The target is a bacterial DUF493 domain-containing protein: MTMAASKNQKPTIEYPCPWAFKVIGREEAAVCRAIDQCLADCLADGADGAGGGAERGARITVGRTSSGGKYVSVNLELRVDSEQERNALFQALANRPEVRIVI

The starting binder is a nanobody: QVQLVESGGGLVQPGGSLRLSCAASGSGFILDEMGWYRQAPGEQRESVASMTSGGRTDYADSVKGRFTISRDNAKNTVALQMNSLKPEDTAVYYCHASRPLRNFTIEYWGQGTQVTVSS

Modelled complex:
Amino acid sequence: MTMAASKNQKPTIEYPCPWAFKVIGREEAAVCRAIDQCLADCLADGADGAGGGAERGARITVGRTSSGGKYVSVNLELRVDSEQERNALFQALANRPEVRIVI
Amino acid sequence: QVQLVESGGGLVQPGGSLRLSCAASGSGFILDEMGWYRQAPGEQRESVASMTSGGRTDYADSVKGRFTISRDNAKNTVALQMNSLKPEDTAVYYCHASRPLRNFTIEYWGQGTQVTVSS
């Protein structure tokens, strides 16, 4: 990140940085598949055939299903390299029909 | 869907032994890495021992020589034999497993089992 003076400086996030998305939908398998596709679409492939998400250290944690829950929450954590990338991932995830809410 | 269920925790005197077990249900495949983490009150969760499906092990320095991890791939179980227990081993012990995929690693956690080493 380049330090630059300006009249209307906002607080900024320094990139690359770790980021977490909470992805909520009705079915675990469908949500995980949607995440896989979004990572493939938004991140370039890594070295030696690894997906871009793998190069960014992408991890998901799927908790136990509560007995009364109609939704699953999947926590996706990864390194994001820019605000544009973070926002593109957010929009891609939020636009998936399998995904009800992204936080 | 994979669920990890721990058992075998309890109260034991210093110098004693416990054996923790963890069964992975709902998996039609071998999990790449299985192991144990622990968390004492007010502390961060730390790795204790892990084993790959190929049998490679890794232990925290504080437990080497006292704890032994073992796995049964056919039953999708992992166990931790804990000998020569010390008060410092008091913690909630969590079973952990992971499966790497092309774009991400899926991690699974158990609910935890309490181990208390006290006179």

The site lies between a target helix, carrying Cys32, Asp36 and Leu39, and a strand running from Arg59 to Val62, with a glycine-rich loop nearby. The nanobody reaches it with CDR3. Binder Phe104 sits between helix and strand, Arg102 and Asn103 meet the loop, and Thr105 and Glu107 pair with the strand through their backbones. Residues are numbered sequentially along each chain, without an antibody numbering scheme. All structures and binding changes here are computational predictions, not experimental observations.

Each variant is compared with the parent sequence, the best design so far. The first combines R102N, N103W, F104P and I106L. In the parent, Arg102 forms a salt bridge with target Asp45, Asn103 hydrogen-bonds to Asp36 and the loop, Phe104 touches both helix and strand, and Ile106 rests on Ile60. The variant ranks far worse, and no reliable binding pose emerges. Proline removes a backbone NH and tryptophan adds considerable bulk, so either might disturb the loop's fit, but the four edits cannot be separated.

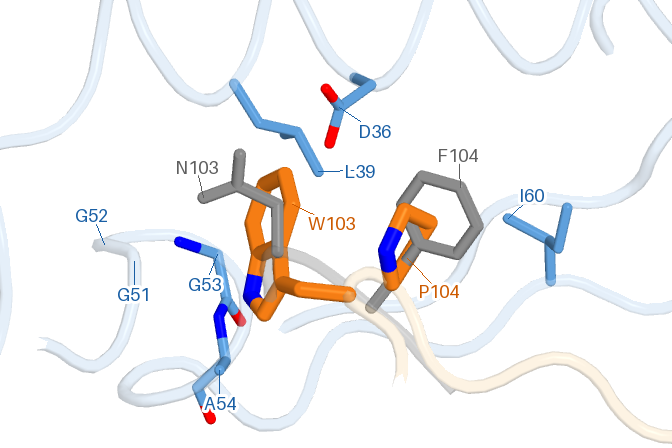
N103W and F104P laid onto the parent's pose near target Asp36, Leu39 and Ile60, with old side chains in gray, new ones in orange and target residues in blue. In every panel, a dashed line is a polar contact in that particular model; only those that persist from model to model count as bonds in the text.

T105Y changes a residue whose backbone hydrogen-bonds to target Ala58 and Ile60. This variant is predicted to bind more weakly, and its placement is uncertain. Tyrosine could in principle make the same backbone bonds, so threonine's smaller, beta-branched side chain may simply fit better beside the strand.

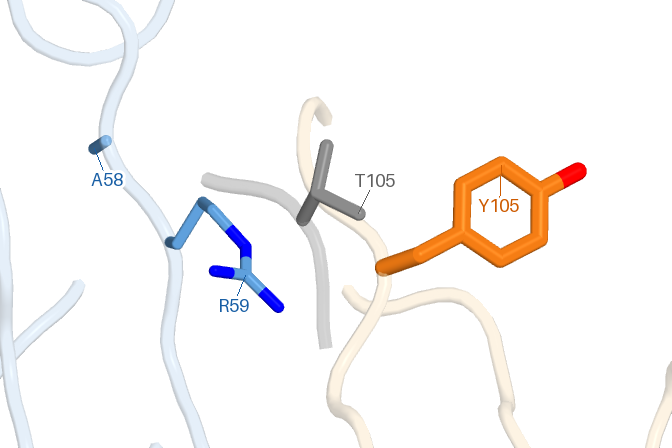
T105Y beside target Ala58 and Arg59.

N103Y replaces the asparagine that touches target Leu39 and hydrogen-bonds to Asp36, Gly52 and Ala54. The predicted effect is strongly negative. There is no dependable pose to inspect, but a tyrosine ring may be too large for the space between the target's helix and loop.

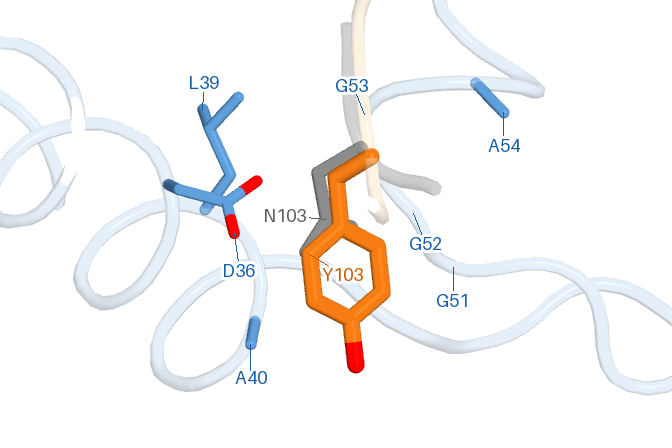
N103Y among target Asp36, Leu39, Ala40 and the loop from Gly51 to Ala54.

R102H, N103S, T105D and E107T come as a group. The old residues supply salt bridges to target Asp45 and Arg59, along with hydrogen bonds to the helix, loop and strand. The combination is computed to be highly unfavorable and leaves the complex poorly defined. Giving up both charged side chains is one plausible cause.

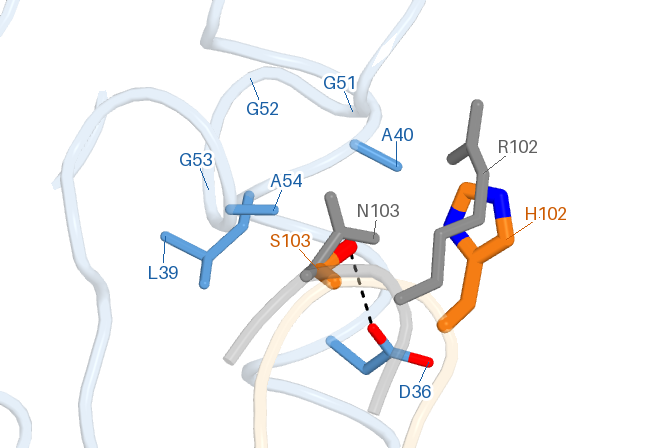
N103S and R102H near target Asp36, Leu39 and the glycine-rich loop.

F104E puts a carboxylate in place of the ring that contacts target Cys32, Ile35, Asp36, Leu39, Ala58 and Ile60. Binding is predicted to be much weaker, with no settled pose. Burying a charge among mostly nonpolar groups is costly, and the target's Asp36 probably adds repulsion.

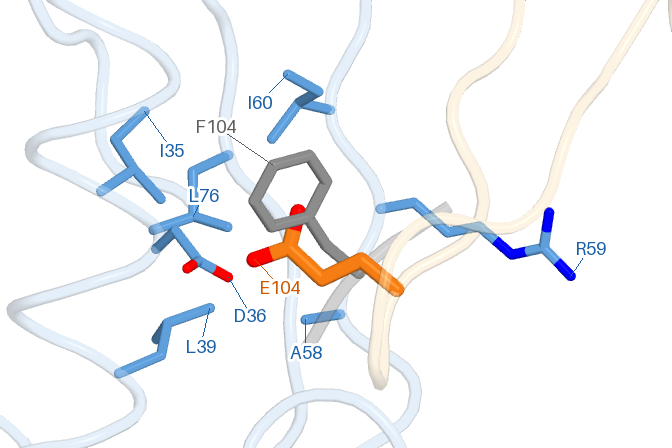
F104E laid onto the parent's pose among target Ile35, Asp36, Leu39 and Ile60.

F104V exchanges that same ring, wedged between helix and strand, for a small branched hydrocarbon. The variant is predicted to bind much more tightly and becomes the parent sequence. Val104 keeps contact with target Asp36, Leu39, Ala58 and Ile60 and also reaches Arg59. The backbones of binder residues 103 and 104 now hydrogen-bond to Asp36, replacing the bond from the Asn103 side chain. Binder Leu101 settles against Asp36 too, and Asn103 against Ala40. The smaller side chain probably lets CDR3 seat more closely against the helix while keeping the pocket nonpolar.

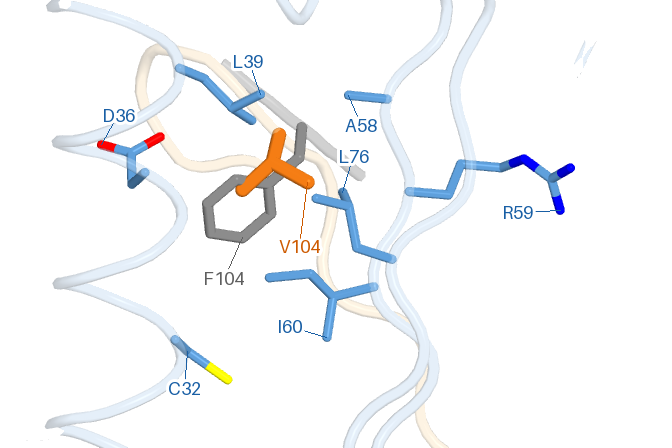
F104V surrounded by target Cys32, Asp36, Leu39, Ala58 and Ile60.

The next variant carries L101A, N103S, T105K and E107D. Binder Leu101 lies against target Asp36, Asn103 spans the helix and loop, and Thr105 and Glu107 follow the strand, the latter forming a salt bridge with Arg59. It ranks far worse. Ala101 only grazes Asp36, Ser103 makes hydrogen bonds but loses the packing against Leu39 and Ala40, and Lys105 brings a positive charge close to Arg59. Asp107 keeps the salt bridge, which makes lost packing and charge repulsion the likelier causes.

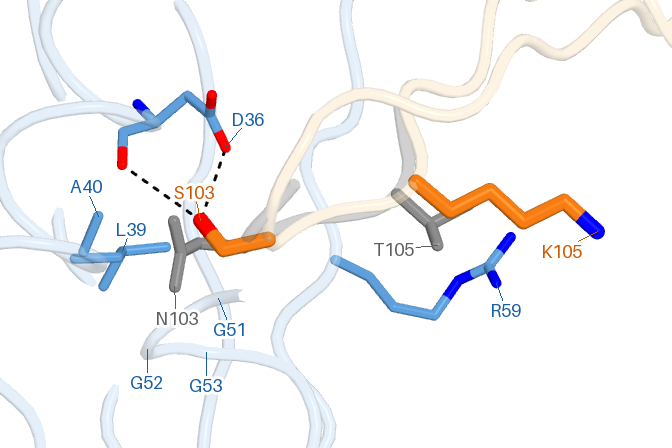
N103S and T105K with target Asp36, Leu39, Ala40 and Arg59.

R99Y, V104S, E107Y and Y108F alter an arginine with no lasting target contact, the pocket valine, the partner of target Arg59 and a tyrosine resting on target Val62. Together they are predicted to be deleterious. Binder Ser104 hydrogen-bonds to Asp36 but no longer packs against Leu39, and Tyr107 leans on Arg59 without a complementary charge. Phe108 still covers Val62, while Tyr99 stays out of contact. A more polar pocket residue and the missing salt bridge could both contribute.

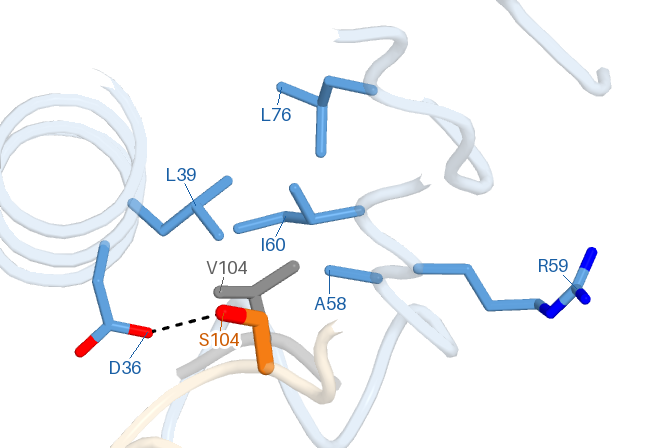
V104S among target Asp36, Leu39, Ala58 and Ile60.

G28T and I106V change a CDR1 glycine with no persistent target contact and a CDR3 isoleucine that touches target Cys32 and Ile60. The pair is computed to be favorable, and both edits enter the parent sequence. Val106 keeps the same partners, binder Leu101 gains contact with target Cys32, and Tyr108 reaches target Glu28, although Asn103 loosens its hold on the glycine-rich loop. Trimming position 106 may let its neighbors move in, but an indirect effect of binder Thr28 cannot be excluded.

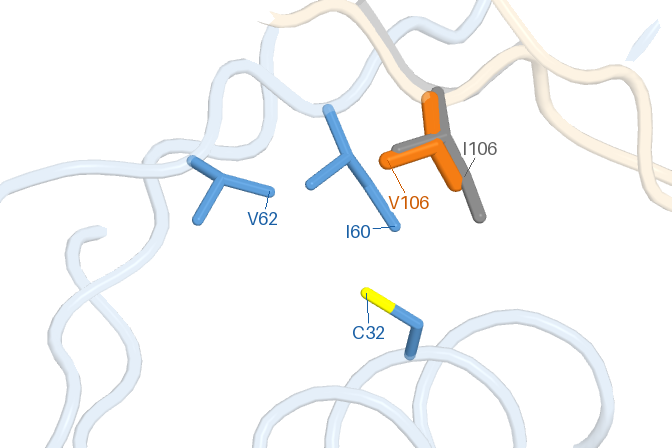
I106V next to target Cys32, Ile60 and Val62.

E107D shortens an acid whose backbone pairs with target Ile60 and Val62, though in this parent it makes no steady salt bridge. Alongside it, Y108F removes the hydroxyl from a tyrosine that touches target Val62 and hydrogen-bonds to Glu28. The result is predicted to be neutral, so the parent sequence stays. Asp107 forms a salt bridge with target Arg59, and binder Thr105 packs against that arginine, while Phe108 keeps Val62 but loses Glu28. The gains and losses may cancel.

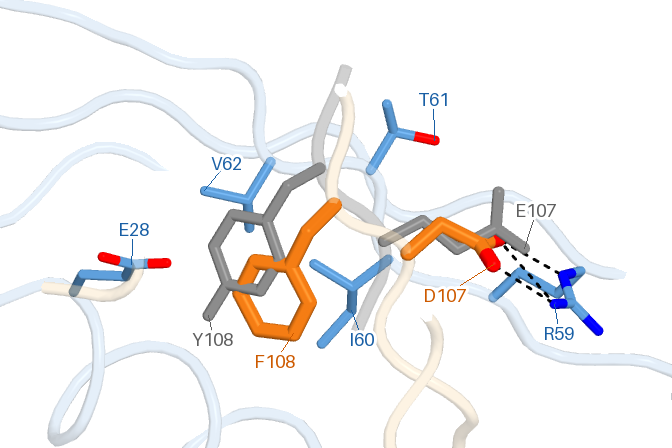
E107D and Y108F with target Glu28 and the strand from Arg59 to Val62.

R99G, N103D, V106T and E107D are tried together. Binder Arg99 has no regular partner, Asn103 packs against target Leu39 and Ala40, Val106 covers Cys32 and Ile60, and Glu107 pairs with the strand. The predicted effect is strongly negative, and the binder cannot be placed reliably. An acid at 103 might repel target Asp36, and Thr106 would bring a hydroxyl into a nonpolar contact.

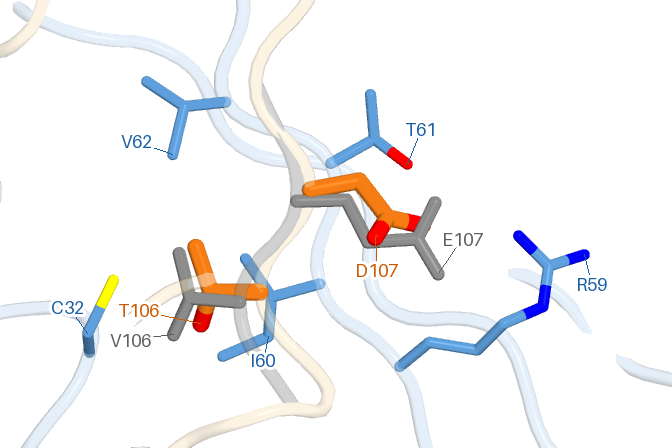
E107D and V106T laid onto the parent's pose near target Cys32, Arg59, Ile60 and Val62.

Another variant combines L31F, P100A, N103H and E107D. Binder Leu31 and Pro100 make no consistent target contact, Asn103 sits against target Leu39 and Ala40, and Glu107 runs along the strand. This one ranks better, and all four edits are carried forward. His103 preserves the backbone bonds to target Asp36 and Ala54 and packs against Asp36 as well as Leu39 and Ala40. Asp107 forms the salt bridge with Arg59, which Thr105 now touches, while Tyr108 loses Glu28. Histidine may add useful surface while remaining compact enough to fit where tyrosine seemingly does not, although no single edit can take the credit.

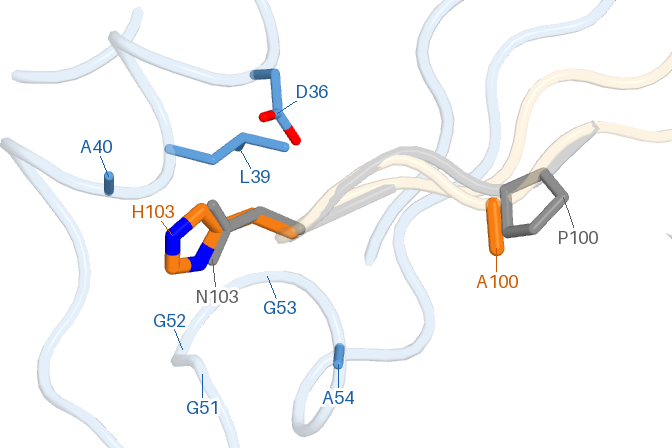
N103H and P100A with target Asp36, Leu39, Ala40 and the glycine-rich loop.

S98I and D107E replace a serine that just brushes target Arg59 and the aspartate that forms a salt bridge with it. The variant is predicted to bind far more weakly. It adopts a different pose, with Ile98 on target Tyr71 and Glu107 on target Ser66. Earlier parents accommodate glutamate at 107, so suspicion falls on the bulkier residue at 98 or on the combination.

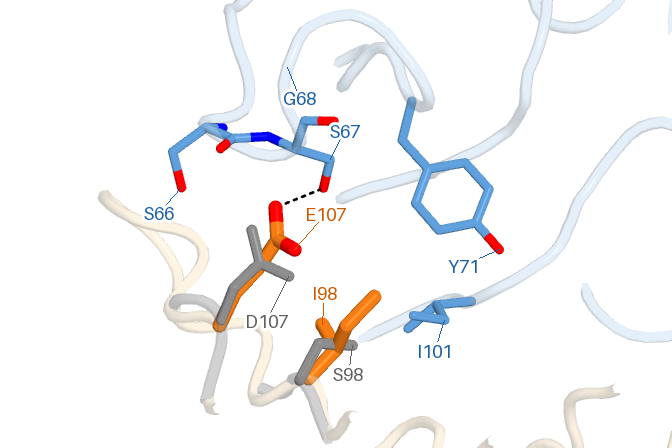
D107E and S98I near target Ser66 and Tyr71, with the old binder laid onto the new pose.

S98P, R102F, V104T and D107R affect both sides of the site. Binder Ser98 and Asp107 lie by target Arg59, while Arg102 and the pocket residue Val104 bond through their backbones to Asp36. The set is computed to be very unfavorable and yields no trustworthy pose. Possible reasons include Arg107 facing another arginine, a hydroxyl entering the pocket, and proline constraining the base of CDR3.

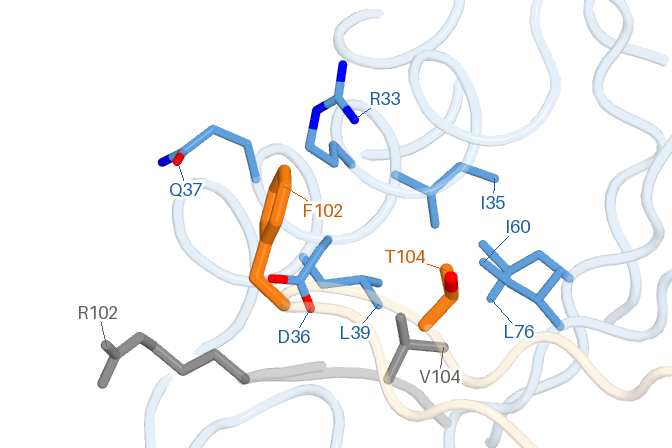
V104T and R102F laid onto the parent's pose near target Arg33, Asp36, Leu39 and Ile60.

L101Y, T105Y, V106T and Y108M change a series of packing contacts: Leu101 with target Cys32 and Asp36, Thr105 with Arg59, Val106 with Cys32 and Ile60, and Tyr108 with Val62. The variant ranks far worse, and its contacts are too uncertain to read. T105Y is unfavorable by itself in the starting design and may be part of the problem here.

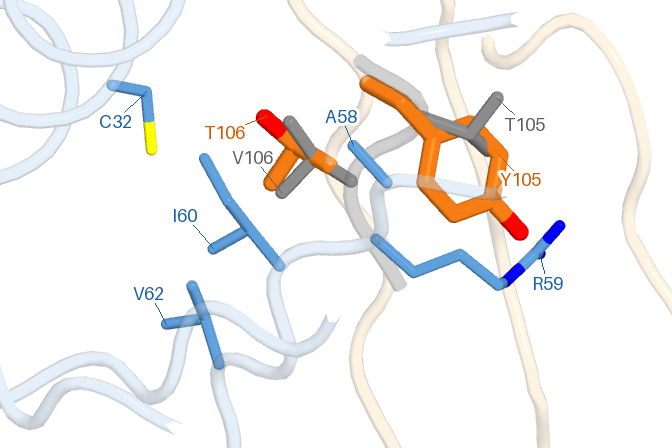
T105Y and V106T laid onto the parent's pose beside target Cys32, Arg59 and Ile60.

D107Y alone replaces the acid that pairs with target Arg59 and makes backbone bonds to Ile60 and Val62. It is predicted to be strongly deleterious, leaving no well-defined binding mode. Loss of the charge pair is a likely contributor. Tyr107 does sit along the strand in an earlier, also unfavorable variant, so bulk alone is a less convincing explanation.

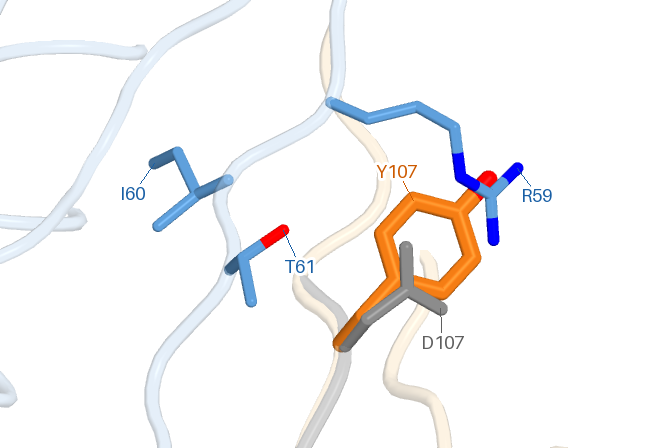
D107Y laid onto the parent's pose beside target Arg59, Ile60 and Thr61.

Y108S removes the ring that rests on target Val62. Weaker binding is predicted. Ser108 hardly reaches the valine, suggesting that this position needs enough nonpolar surface to cover it.

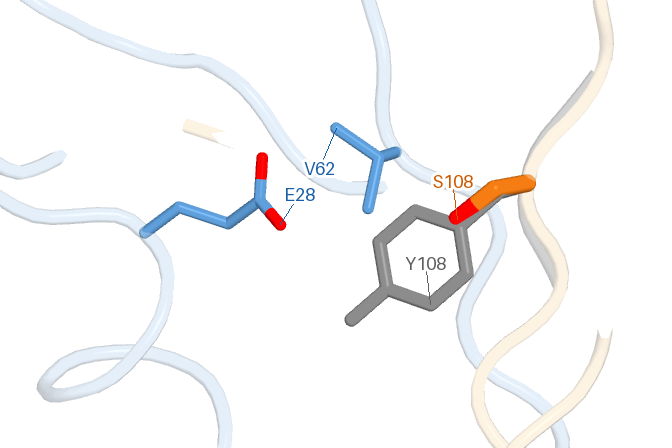
Y108S near target Glu28 and Val62.

R102H changes a residue whose contact in this parent is a backbone hydrogen bond to target Asp36. The variant ranks about the same, and the edit is not kept. His102 makes the same bond, which probably explains why the exchange matters so little.

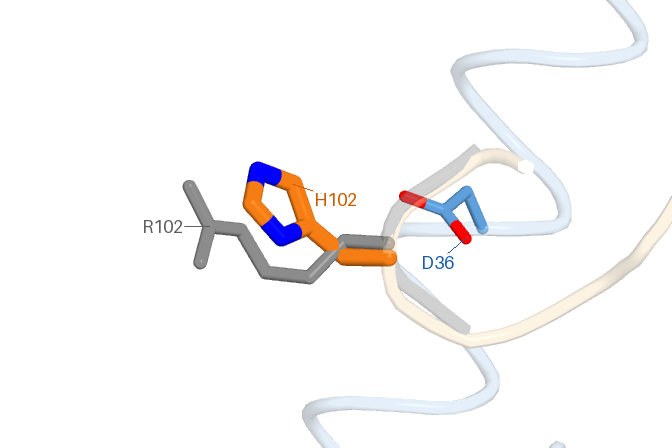
R102H beside target Asp36.

The best design overall carries G28T, L31F, P100A, N103H, F104V, I106V and E107D: QVQLVESGGGLVQPGGSLRLSCAASGSTFIFDEMGWYRQAPGEQRESVASMTSGGRTDYADSVKGRFTISRDNAKNTVALQMNSLKPEDTAVYYCHASRALRHVTVDYWGQGTQVTVSS

It is predicted to bind much more tightly than the starting nanobody, and its interface is modelled with confidence. CDR3 dominates, with framework residues Gln1 and Val2 also meeting target Glu28, and Leu4 and Gln111 meeting target Arg64.

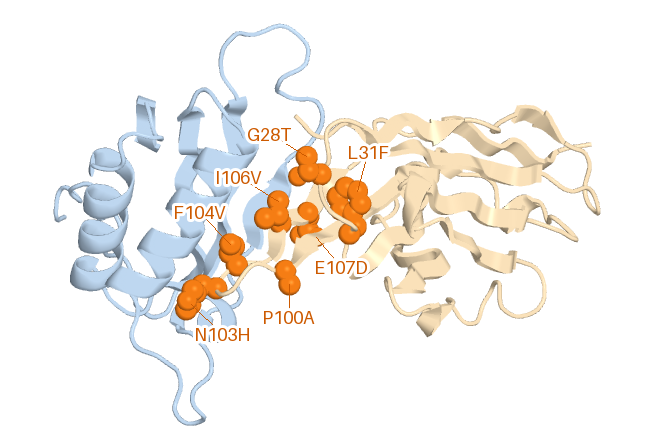
The final complex, with the target in pale blue, the binder in pale orange and side chains that differ from the start as orange spheres.

Against this target, the predictions favor a CDR3 whose backbone does two jobs: binder residues 102 to 104 hydrogen-bond to Asp36 on the helix, and residues 105 and 107 pair with the stretch from Ala58 to Val62. The clearest side-chain preference is a small hydrophobic residue at 104, where valine alone brings a large predicted gain over phenylalanine. Around it, the favored designs place Leu101 and Val106 over target Cys32, a compact residue such as histidine at 103 against Leu39 and Ala40, threonine at 105 and an acid at 107 beside Arg59, and an aromatic ring at 108 over Val62. The choices at 101, 103 and 106 rest largely on combined edits, and position 102 accepts either arginine or histidine.

The predictions disfavor glutamate at 104, tyrosine at 103, 105 or 107, and a side chain as small as serine at 108. With less certainty, they also argue against hydroxyl groups at 104 or 106 and against positive charges facing the target's Arg59.